User: The target is the cupin type-1 domain of germin-like protein 8-9 from rice, Oryza sativa subsp. japonica.

Target sequence: AMLDTPRKTNKVGSNVTLINVMQIPGLNTLGISIARIDYAPLGQNPPHTHPRATEILTVLEGTLHVGFVTSNPNNTLFSKVLNKGDVFVFPVGLIHFQFNPNPHQPAVAIAALSSQNPGVITIANAVFGSKPPISDEVLAKAFQVGKGTID

Starting design, a 91-residue minibinder: SKHIMITNIEINDTYLLVTLYDPKKAPDSLKIVKKSIKSIRKQLSKKLILAIMLTPFEEVGLYFIGVKLKKGVNKEEVAEQVAKIIEKVLQ

Structure prediction before any mutation:
């Protein structure tokens, strides 16, 4: 199953492993989950959000470049280079990313999230990969290259 | 710009996600990345793609280019064409 279909993980160079404790009656109400993330050299979690949780992440091995973007109107990027033992927080709902800048060495992180059901919205998949798709007219108007990204 | 590199191309049925990384974090790299997008629009058949989304993170040297594919295209061939166009601009 996971070995058969980790195509998105391989294509972005990361692998998220949920670190499950045995489910004990009542633990689901404690509002937390935890994951181990392994990043290949130059691997990443592309821009995404957790709609129902704040995330705290610490690096176990290697280096990660991380950041989050605040909401309108400011859209400010807060970013940092994390080394082993460093910690960073991604506030609930905000778009964020992780990237291993090392072309030769992997990185490993552990992340705890403030919900047993944090959710994930990967921005490119939501906008360009929805089923059914967002109409061509809406997407072309919103993302026409000549108007907003090339001058 | 020889310091900007393609670090990943995620290929899906409906879109590509291209990641560019500039380890030097040069301030003019956004202009070069935007030129790459303009080149894709000029050189790639309009029958193949619908839309391009740029998500830049200039301060960290990362640029994510989403490319919405039209129905029925050969996603691997489009990805190869996109990569070649970008690489030519970056050299």
């Amino acid at each position: 199953a996971m070995l058969d279909t980790p195509r998105k993980t391989n294509k972005v160079g990361s692998n998220v492993t949920l670190i499950n404790v045995m489910q004990i009656p009542g633990l689901n109400t404690l509002g937390i989950s935890i994951a181990r993330i392994d990043y290949a050299p130059l691997g990443q979690n592309p821009p995404h959000t957790h709609p129902r949780a704040t995330e705290i992440l610490t690096v176990l091995e290697g280096t990660l470049h991380v950041g989050f973007v605040t909401s309108n109107p400011n859209n400010t990027l807060f970013s940092k280079v994390l080394n082993k033992g460093d910690v960073f927080v991604f506030p609930v709902g905000l778009i964020h990313f992780q990237f291993n800048p090392n072309p030769h060495q992997p990185a490993v992180a552990i992340a705890a999230l403030s919900s047993q059901n944090p959710g994930v919205i990967t921005i490119a998949n939501a906008v360009f990969g929805s089923k059914p798709p967002i109409s061509d007219e809406v997407l072309a108007k919103a993302f026409q290259v000549g108007k907003g990204t090339i001058d | 710009s020889k310091h900007i590199m393609i670090t990943n191309i995620e290929i899906n049925d409906t879109y590509l996600l291209v990641t560019l990384y500039d380890p030097k974090k040069a301030p003019d790299s956004l202009k070069i990345v935007k030129k790459s997008i303009k080149s894709i629009r000029k050189q790639l058949s309009k029958k193949l793609i619908l839309a391009i989304m740029l998500t830049p993170f200039e301060e960290v040297g990362l640029y994510f280019i989403g490319v919405k594919l039209k129905k029925g295209v050969n996603k691997e061939e489009v990805a190869e064409q996109v990569a070649k166009i970008i690489e030519k601009v970056l050299q």

How does the binder sit?

Advisor: All structures and binding outcomes here are computed, not measured. The binder lays a four-stranded sheet against the target. Its Phe57, Leu62 and Phe64 cover a patch formed by the target's Pro46, Pro47, Phe97 and Phe99. Its Tyr15, Ala51, Met53 and Lys68 gather around the target's helical Phe128, while its first strand runs past the target's Lys11. This design is our initial reference, the best so far, on which each trial builds.

User: Weaker or stronger: the binder with E10L+I11S+L54I?

Advisor: Much weaker, by prediction. In the binder's first strand, Glu10 lies against the target's Lys11 and Val12, and Ile11 hydrogen-bonds to Lys11 through the backbone. Leu54, in the third strand, has no lasting target contact. The variant cannot be docked reliably, and no single substitution can be blamed.

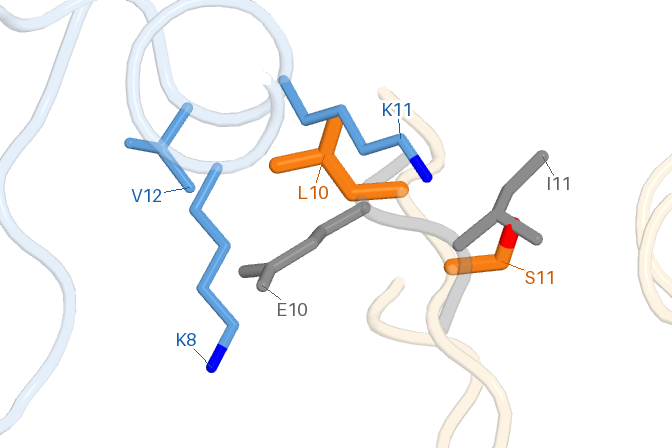
E10L and I11S laid onto the earlier pose near the target's Lys8, Lys11 and Val12, with old side chains gray, new ones orange and target residues blue. In every panel, a dashed line is a polar contact in that particular model; the text goes by what most predictions agree on, which may be fewer bonds.

User: Would N8R+K25P be a step backward?

Advisor: No, a predicted step forward, and it becomes the reference. In the first strand, Asn8 hydrogen-bonds to the backbone of the target's Lys11; the longer Arg8 bonds to that of Val12 and reaches Gln44. Loop residue Lys25 grazes the target's His65, whereas Pro25 makes no lasting contact. The binder shifts, its Asp13 forming a salt bridge with the target's Lys131 and its Tyr15 hydrogen-bonding to the target's Asn125. This trial alone cannot divide the credit.

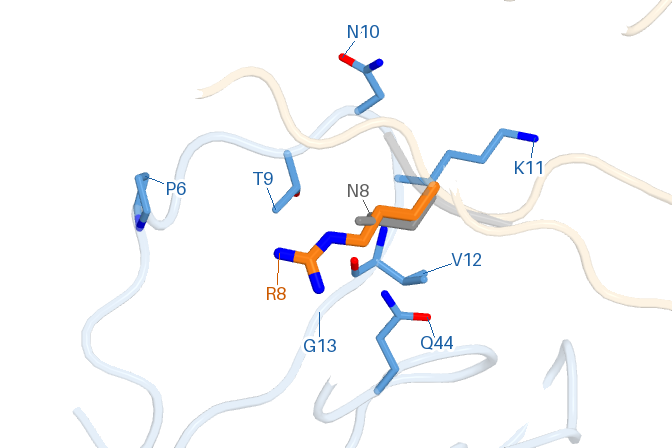
N8R with the target's Lys11, Val12 and Gln44.

User: Does P25K compromise recognition of the target?

Advisor: Yes, predicted recognition is badly compromised, so Pro25 stays. The restored lysine again only brushes the target's His65, and the binder's Asp13 loses its salt bridge. Proline therefore matters even with Arg8 present, perhaps because it stiffens the loop.

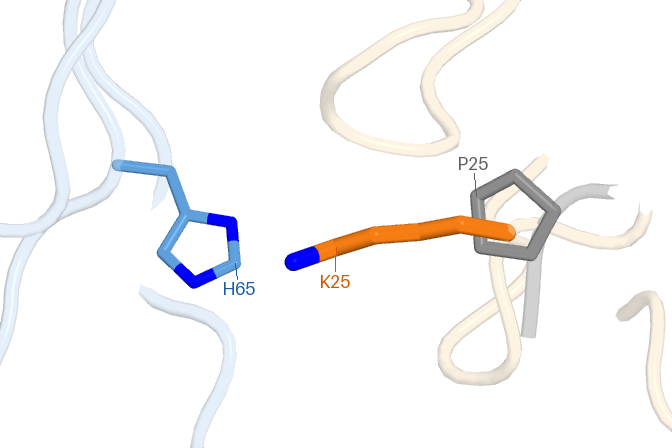
P25K beside the target's His65.

User: Does the V67A variant still hold onto the target as well as before?

Advisor: No, it is modelled to hold on far less well. Valine and alanine at this fourth-strand position both just skim the target's Phe128. Yet the binder moves, losing the Asp13 salt bridge and hydrogen bonds from Thr14 and Tyr15 to the target backbone. Valine's branched side chain suits strands and may support the sheet.

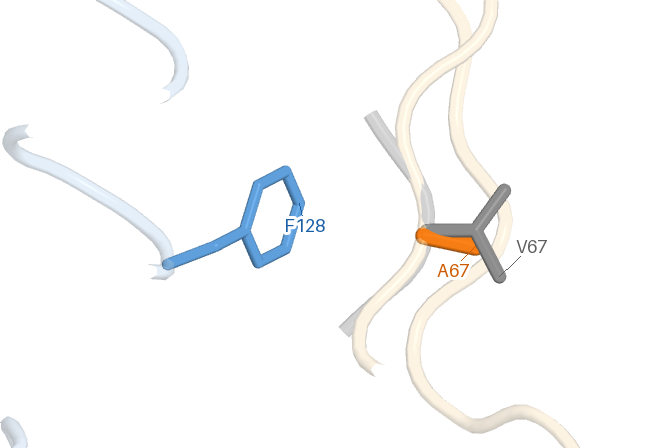
V67A near the target's Phe128.

User: Is binding weaker or stronger with Y15L+L50Q+L54Y?

Advisor: Far weaker in the prediction, with no dependable docking. Second-strand Tyr15 covers the target's Ala124, Asn125, Phe128 and Gly129, and leucine lacks both its ring and its hydroxyl. Third-strand Leu50 meets the target's Asp136 and Leu139, where glutamine would be more polar. Either loss could matter, as could the bulk added at position 54.

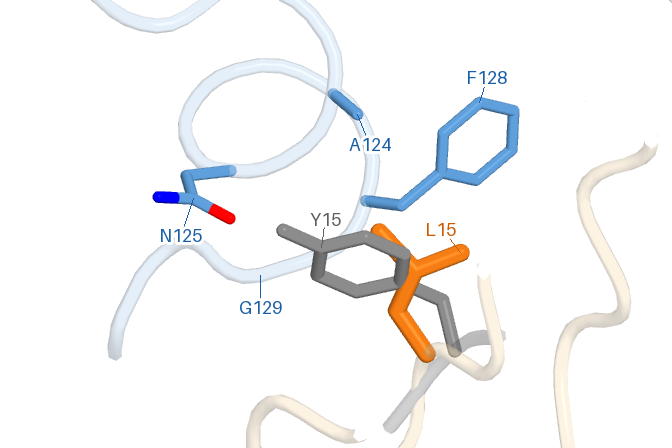
Y15L with the target's Ala124, Asn125, Phe128 and Gly129.

User: Would K34L+R41L+L54R set the binder back?

Advisor: Yes, predicted binding worsens sharply, and the pose becomes uncertain. In the binder's first helix, Lys34 grazes the target's Thr149, while Arg41 touches Gln144 and hydrogen-bonds to the backbone of Phe143, a bond that leucine's side chain cannot make. Arg54 may also put a charge within the fold. Every replacement of Leu54 so far accompanies a large decline, but none is tested alone.

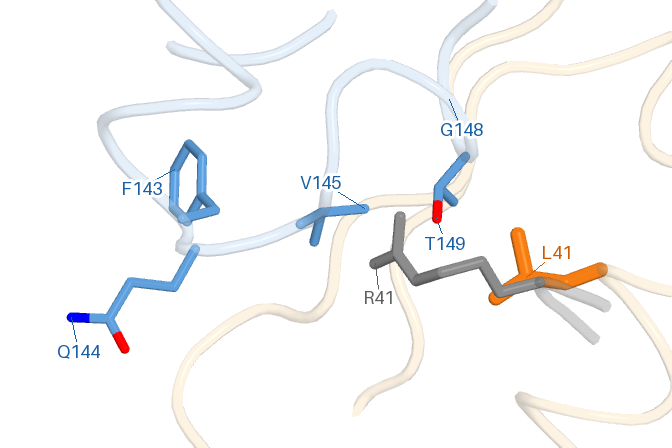
R41L near the target's Phe143, Gln144 and Val145.

User: Does F64H compromise recognition?

Advisor: Yes, severely, according to the model. Fourth-strand Phe64 rests against the target's Pro46 and Pro47. Histidine keeps Pro47 and gains a hydrogen bond to Gln44 but lets go of Pro46, as does the binder's Leu17. Prolines stack well against aromatic faces, and the smaller, more polar ring probably covers them poorly.

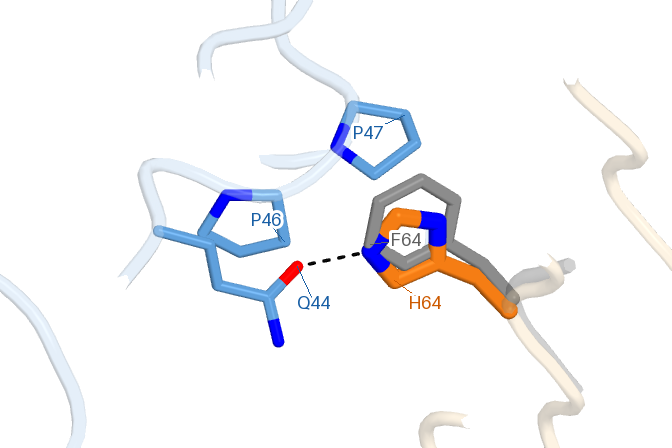
F64H with the target's Gln44, Pro46 and Pro47.

User: Does the F57M variant hold on as well as before?

Advisor: Yes, about as well by prediction, so the reference keeps Phe57. This third-strand ring touches the target's Pro47, Leu77 and Phe97. Methionine trades Pro47 for Val69 and retains the others, suggesting that a flexible nonpolar chain can fill this patch too.

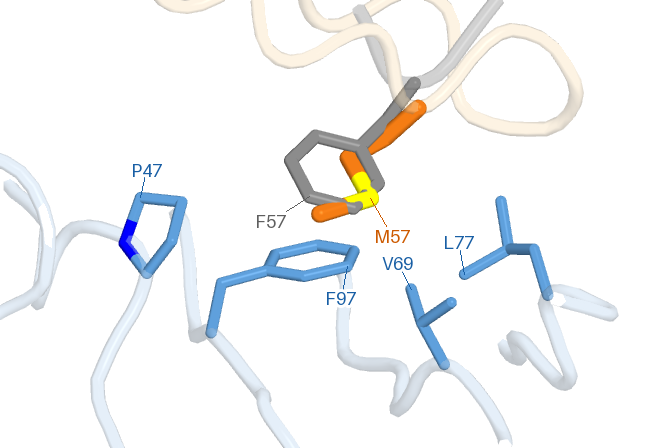
F57M among the target's Pro47, Val69, Leu77 and Phe97.

User: Weaker or stronger with I9L?

Advisor: Much weaker, as computed. First-strand Ile9 only skims the target's Thr9 and Asn10, and leucine skims just Thr9. Elsewhere, the binder loses its Asp13 salt bridge and Tyr15's hydrogen bond to the target's Asn125 backbone. The faint local contacts hardly explain this; isoleucine's branching may help keep the strand in shape.

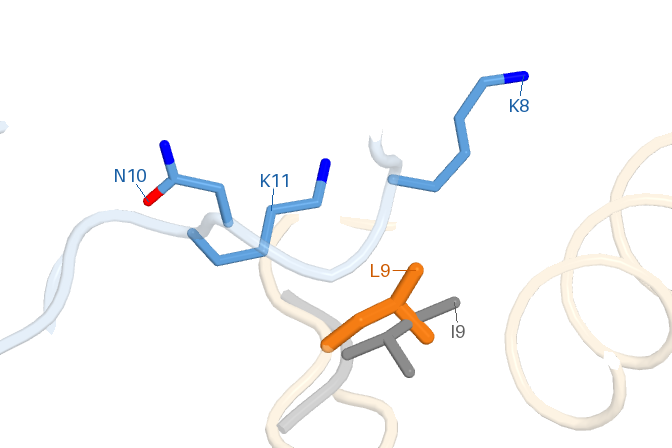
I9L near the target's Lys8, Asn10 and Lys11.

User: Would R8N+F57Y+E87K be a step backward?

Advisor: Yes, a large one in the prediction. The pose shifts, and Asn8 returns to the target's Lys11 backbone, giving up arginine's contacts with Val12 and Gln44. Tyr57 keeps the phenylalanine's partners and adds the target's Val69, though it brings a hydroxyl to a greasy patch. Position 87, in the second helix, has no stable target contact either way. The cause remains unresolved.

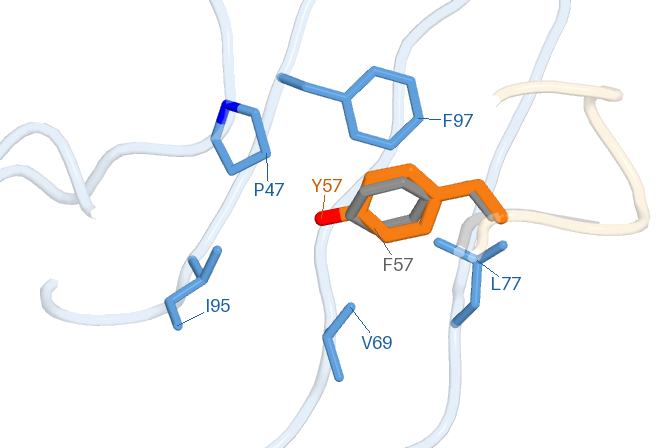
F57Y among the target's Pro47, Val69, Leu77, Ile95 and Phe97.

User: Does A51M+F64L compromise recognition?

Advisor: Yes, modelled recognition falls steeply, and no trustworthy pose emerges. Third-strand Ala51 sits against the target's Phe128, where methionine may be too large. Leu64 remains nonpolar but offers no flat ring to the target's Pro46 and Pro47. Either could be responsible.

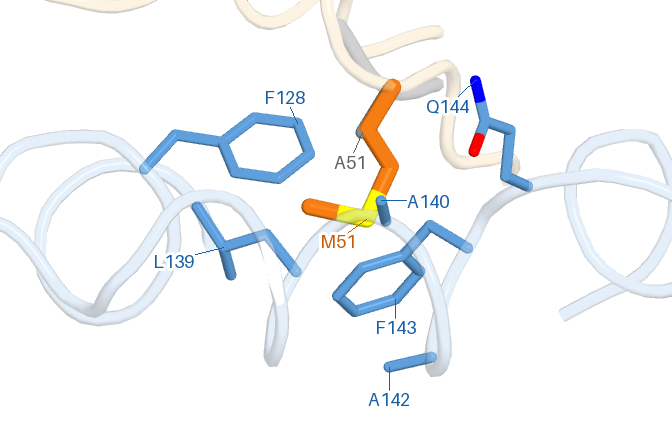
A51M laid onto the earlier pose near the target's Phe128, Leu139 and Phe143.

User: Does the T55M variant still hold on as well?

Advisor: Yes, and even better by prediction, making it the new reference. Third-strand Thr55 scarcely reaches the target's Pro47, whereas methionine settles against both Pro47 and Ile123. The longer nonpolar chain probably fills spare room between them. The binder also gains hydrogen bonds from Ile9 to the target's Asn10 and from Glu10 to Gln44, plus a salt bridge from Glu87 to the target's Arg7.

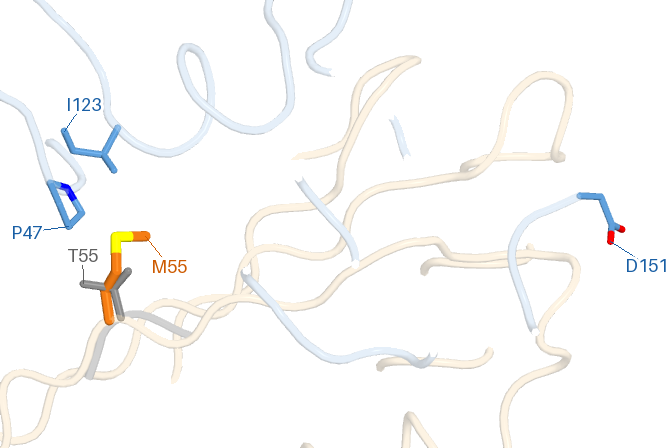
T55M with the target's Pro47, Ile123 and Asp151.

User: Weaker or stronger: the binder with V60I+F64Q?

Advisor: Far weaker in the model, which cannot place it with confidence. Loop residue Val60 touches the target's His65 and Phe97, and isoleucine adds bulk there. Glutamine replaces Phe64's ring with a polar chain beside the target's prolines. Given F64H, that is the likelier culprit, though the pair cannot be separated.

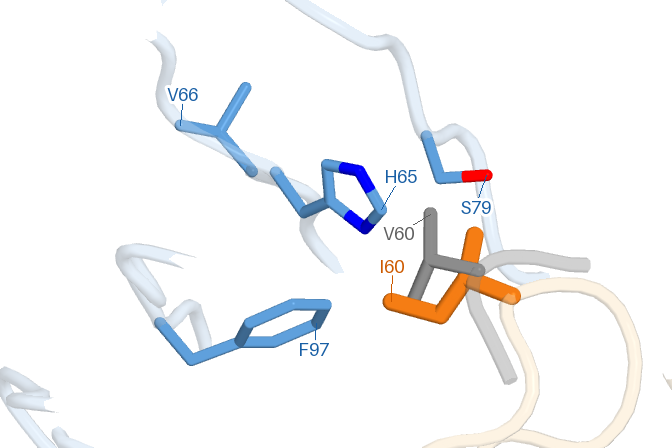
V60I near the target's His65, Val66, Ser79 and Phe97.

User: Would I52L+K68E be a step backward?

Advisor: Yes, predicted binding worsens greatly. Fourth-strand Lys68 lies along the target's Phe128 and Leu139 and hydrogen-bonds to the Phe128 backbone. Glutamate loses that bond and the Leu139 contact, and brings negative charge near the target's Asp136. Repulsion is a plausible cause, but I52L may contribute, although both side chains at that third-strand position only graze the target.

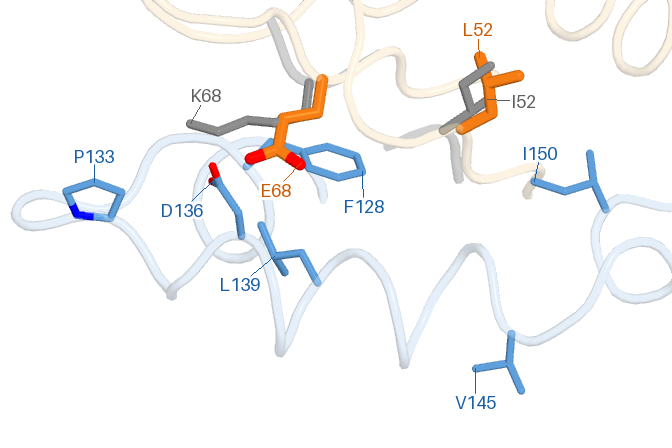
K68E and I52L with the target's Phe128, Asp136, Leu139 and Val145.

User: Does L50F+E87G compromise recognition?

Advisor: Yes, predicted recognition declines. Phe50 keeps leucine's contacts with the target's Asp136 and Leu139 and adds Phe128, but the binder shifts and its Ala51 leaves Phe128. Gly87 forfeits the salt bridge to the target's Arg7 and may loosen the binder's helix.

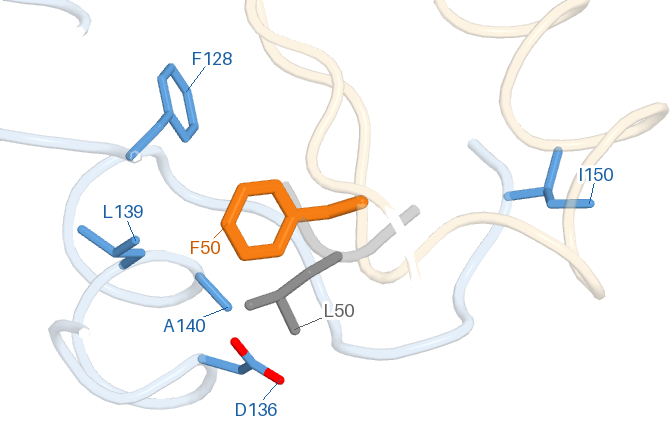
L50F near the target's Phe128, Asp136 and Leu139, in the variant that also carries E87G.

User: With L50F alone, does the binder hold on as well as the reference?

Advisor: No, it is again expected to hold on less well, so L50F is enough to do harm. The ring reaches the target's Phe128 and the pose shifts, parting the binder's Ala51 from Phe128 and its Met53 from the target's Val127. The extra bulk seems to unseat its neighbours, and Leu50 stays.

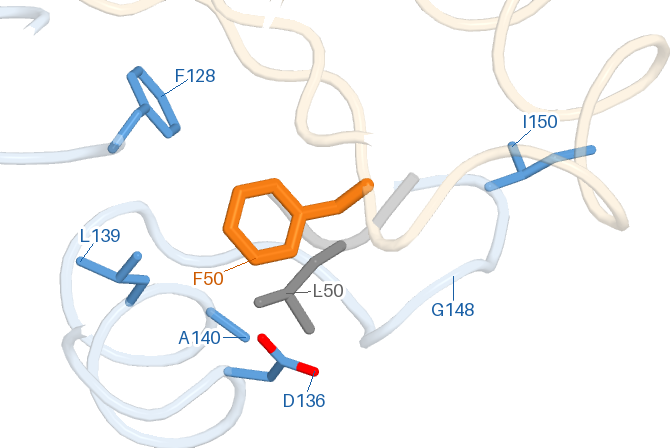
L50F alone, with the target's Phe128, Asp136, Leu139 and Ala140.

User: Weaker or stronger with D13E+E59K+A83K?

Advisor: Stronger, by prediction, and all three are carried forward. Loop residue Asp13 has no lasting target contact in the current reference, while the longer Glu13 forms a salt bridge with the target's Lys131. In another loop, Lys59 gives up glutamate's hydrogen bond to the target's Ser79. Second-helix Lys83 loses alanine's faint contact with the target's Arg7, and the binder's Glu87 no longer pairs with that arginine. The Lys131 bridge may explain the gain, but no variant isolates it.

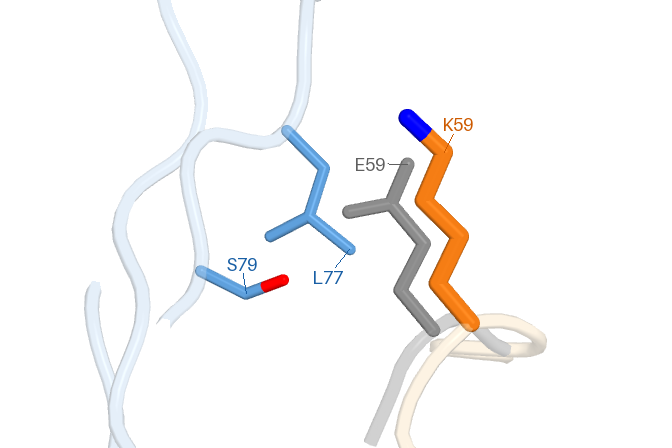
E59K beside the target's Leu77 and Ser79.

User: Which design comes out best, and what does this target want?

Advisor: The best carries N8R+D13E+K25P+T55M+E59K+A83K. Its predicted binding is far better than the starting design's, and its interface is modelled with confidence.

Final sequence: SKHIMITRIEINETYLLVTLYDPKPAPDSLKIVKKSIKSIRKQLSKKLILAIMLMPFEKVGLYFIGVKLKKGVNKEEVAEQVKKIIEKVLQ

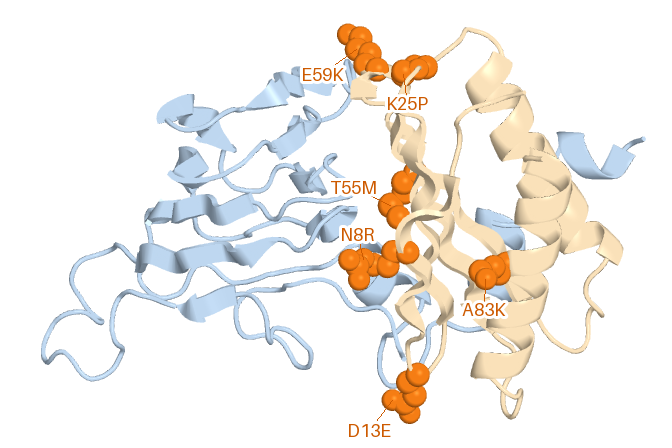
The whole final complex, with the target pale blue, the binder pale orange and side chains that differ from the start as orange spheres.

The predictions favor closely fitted nonpolar side chains over two target patches. Around the target's Pro46, Pro47 and Phe97, they favor phenylalanine at binder position 64, methionine at 55, and phenylalanine or methionine at 57. Around the target's Phe128, they prefer Leu50 to a larger ring and retain Tyr15, Ala51 and Met53, though those three are never tested singly.

At the rim, the favored design pairs Glu13 with the target's Lys131 and offers Arg41 and Lys68 to the target backbone; the evidence for these comes from combined substitutions. The binder's Ile9, Pro25 and Val67 matter despite little direct contact, probably by maintaining its shape.

The predictions argue against polar replacements for Phe64, extra bulk at position 50 and, less certainly, negative charge at 68 or any change to Leu54.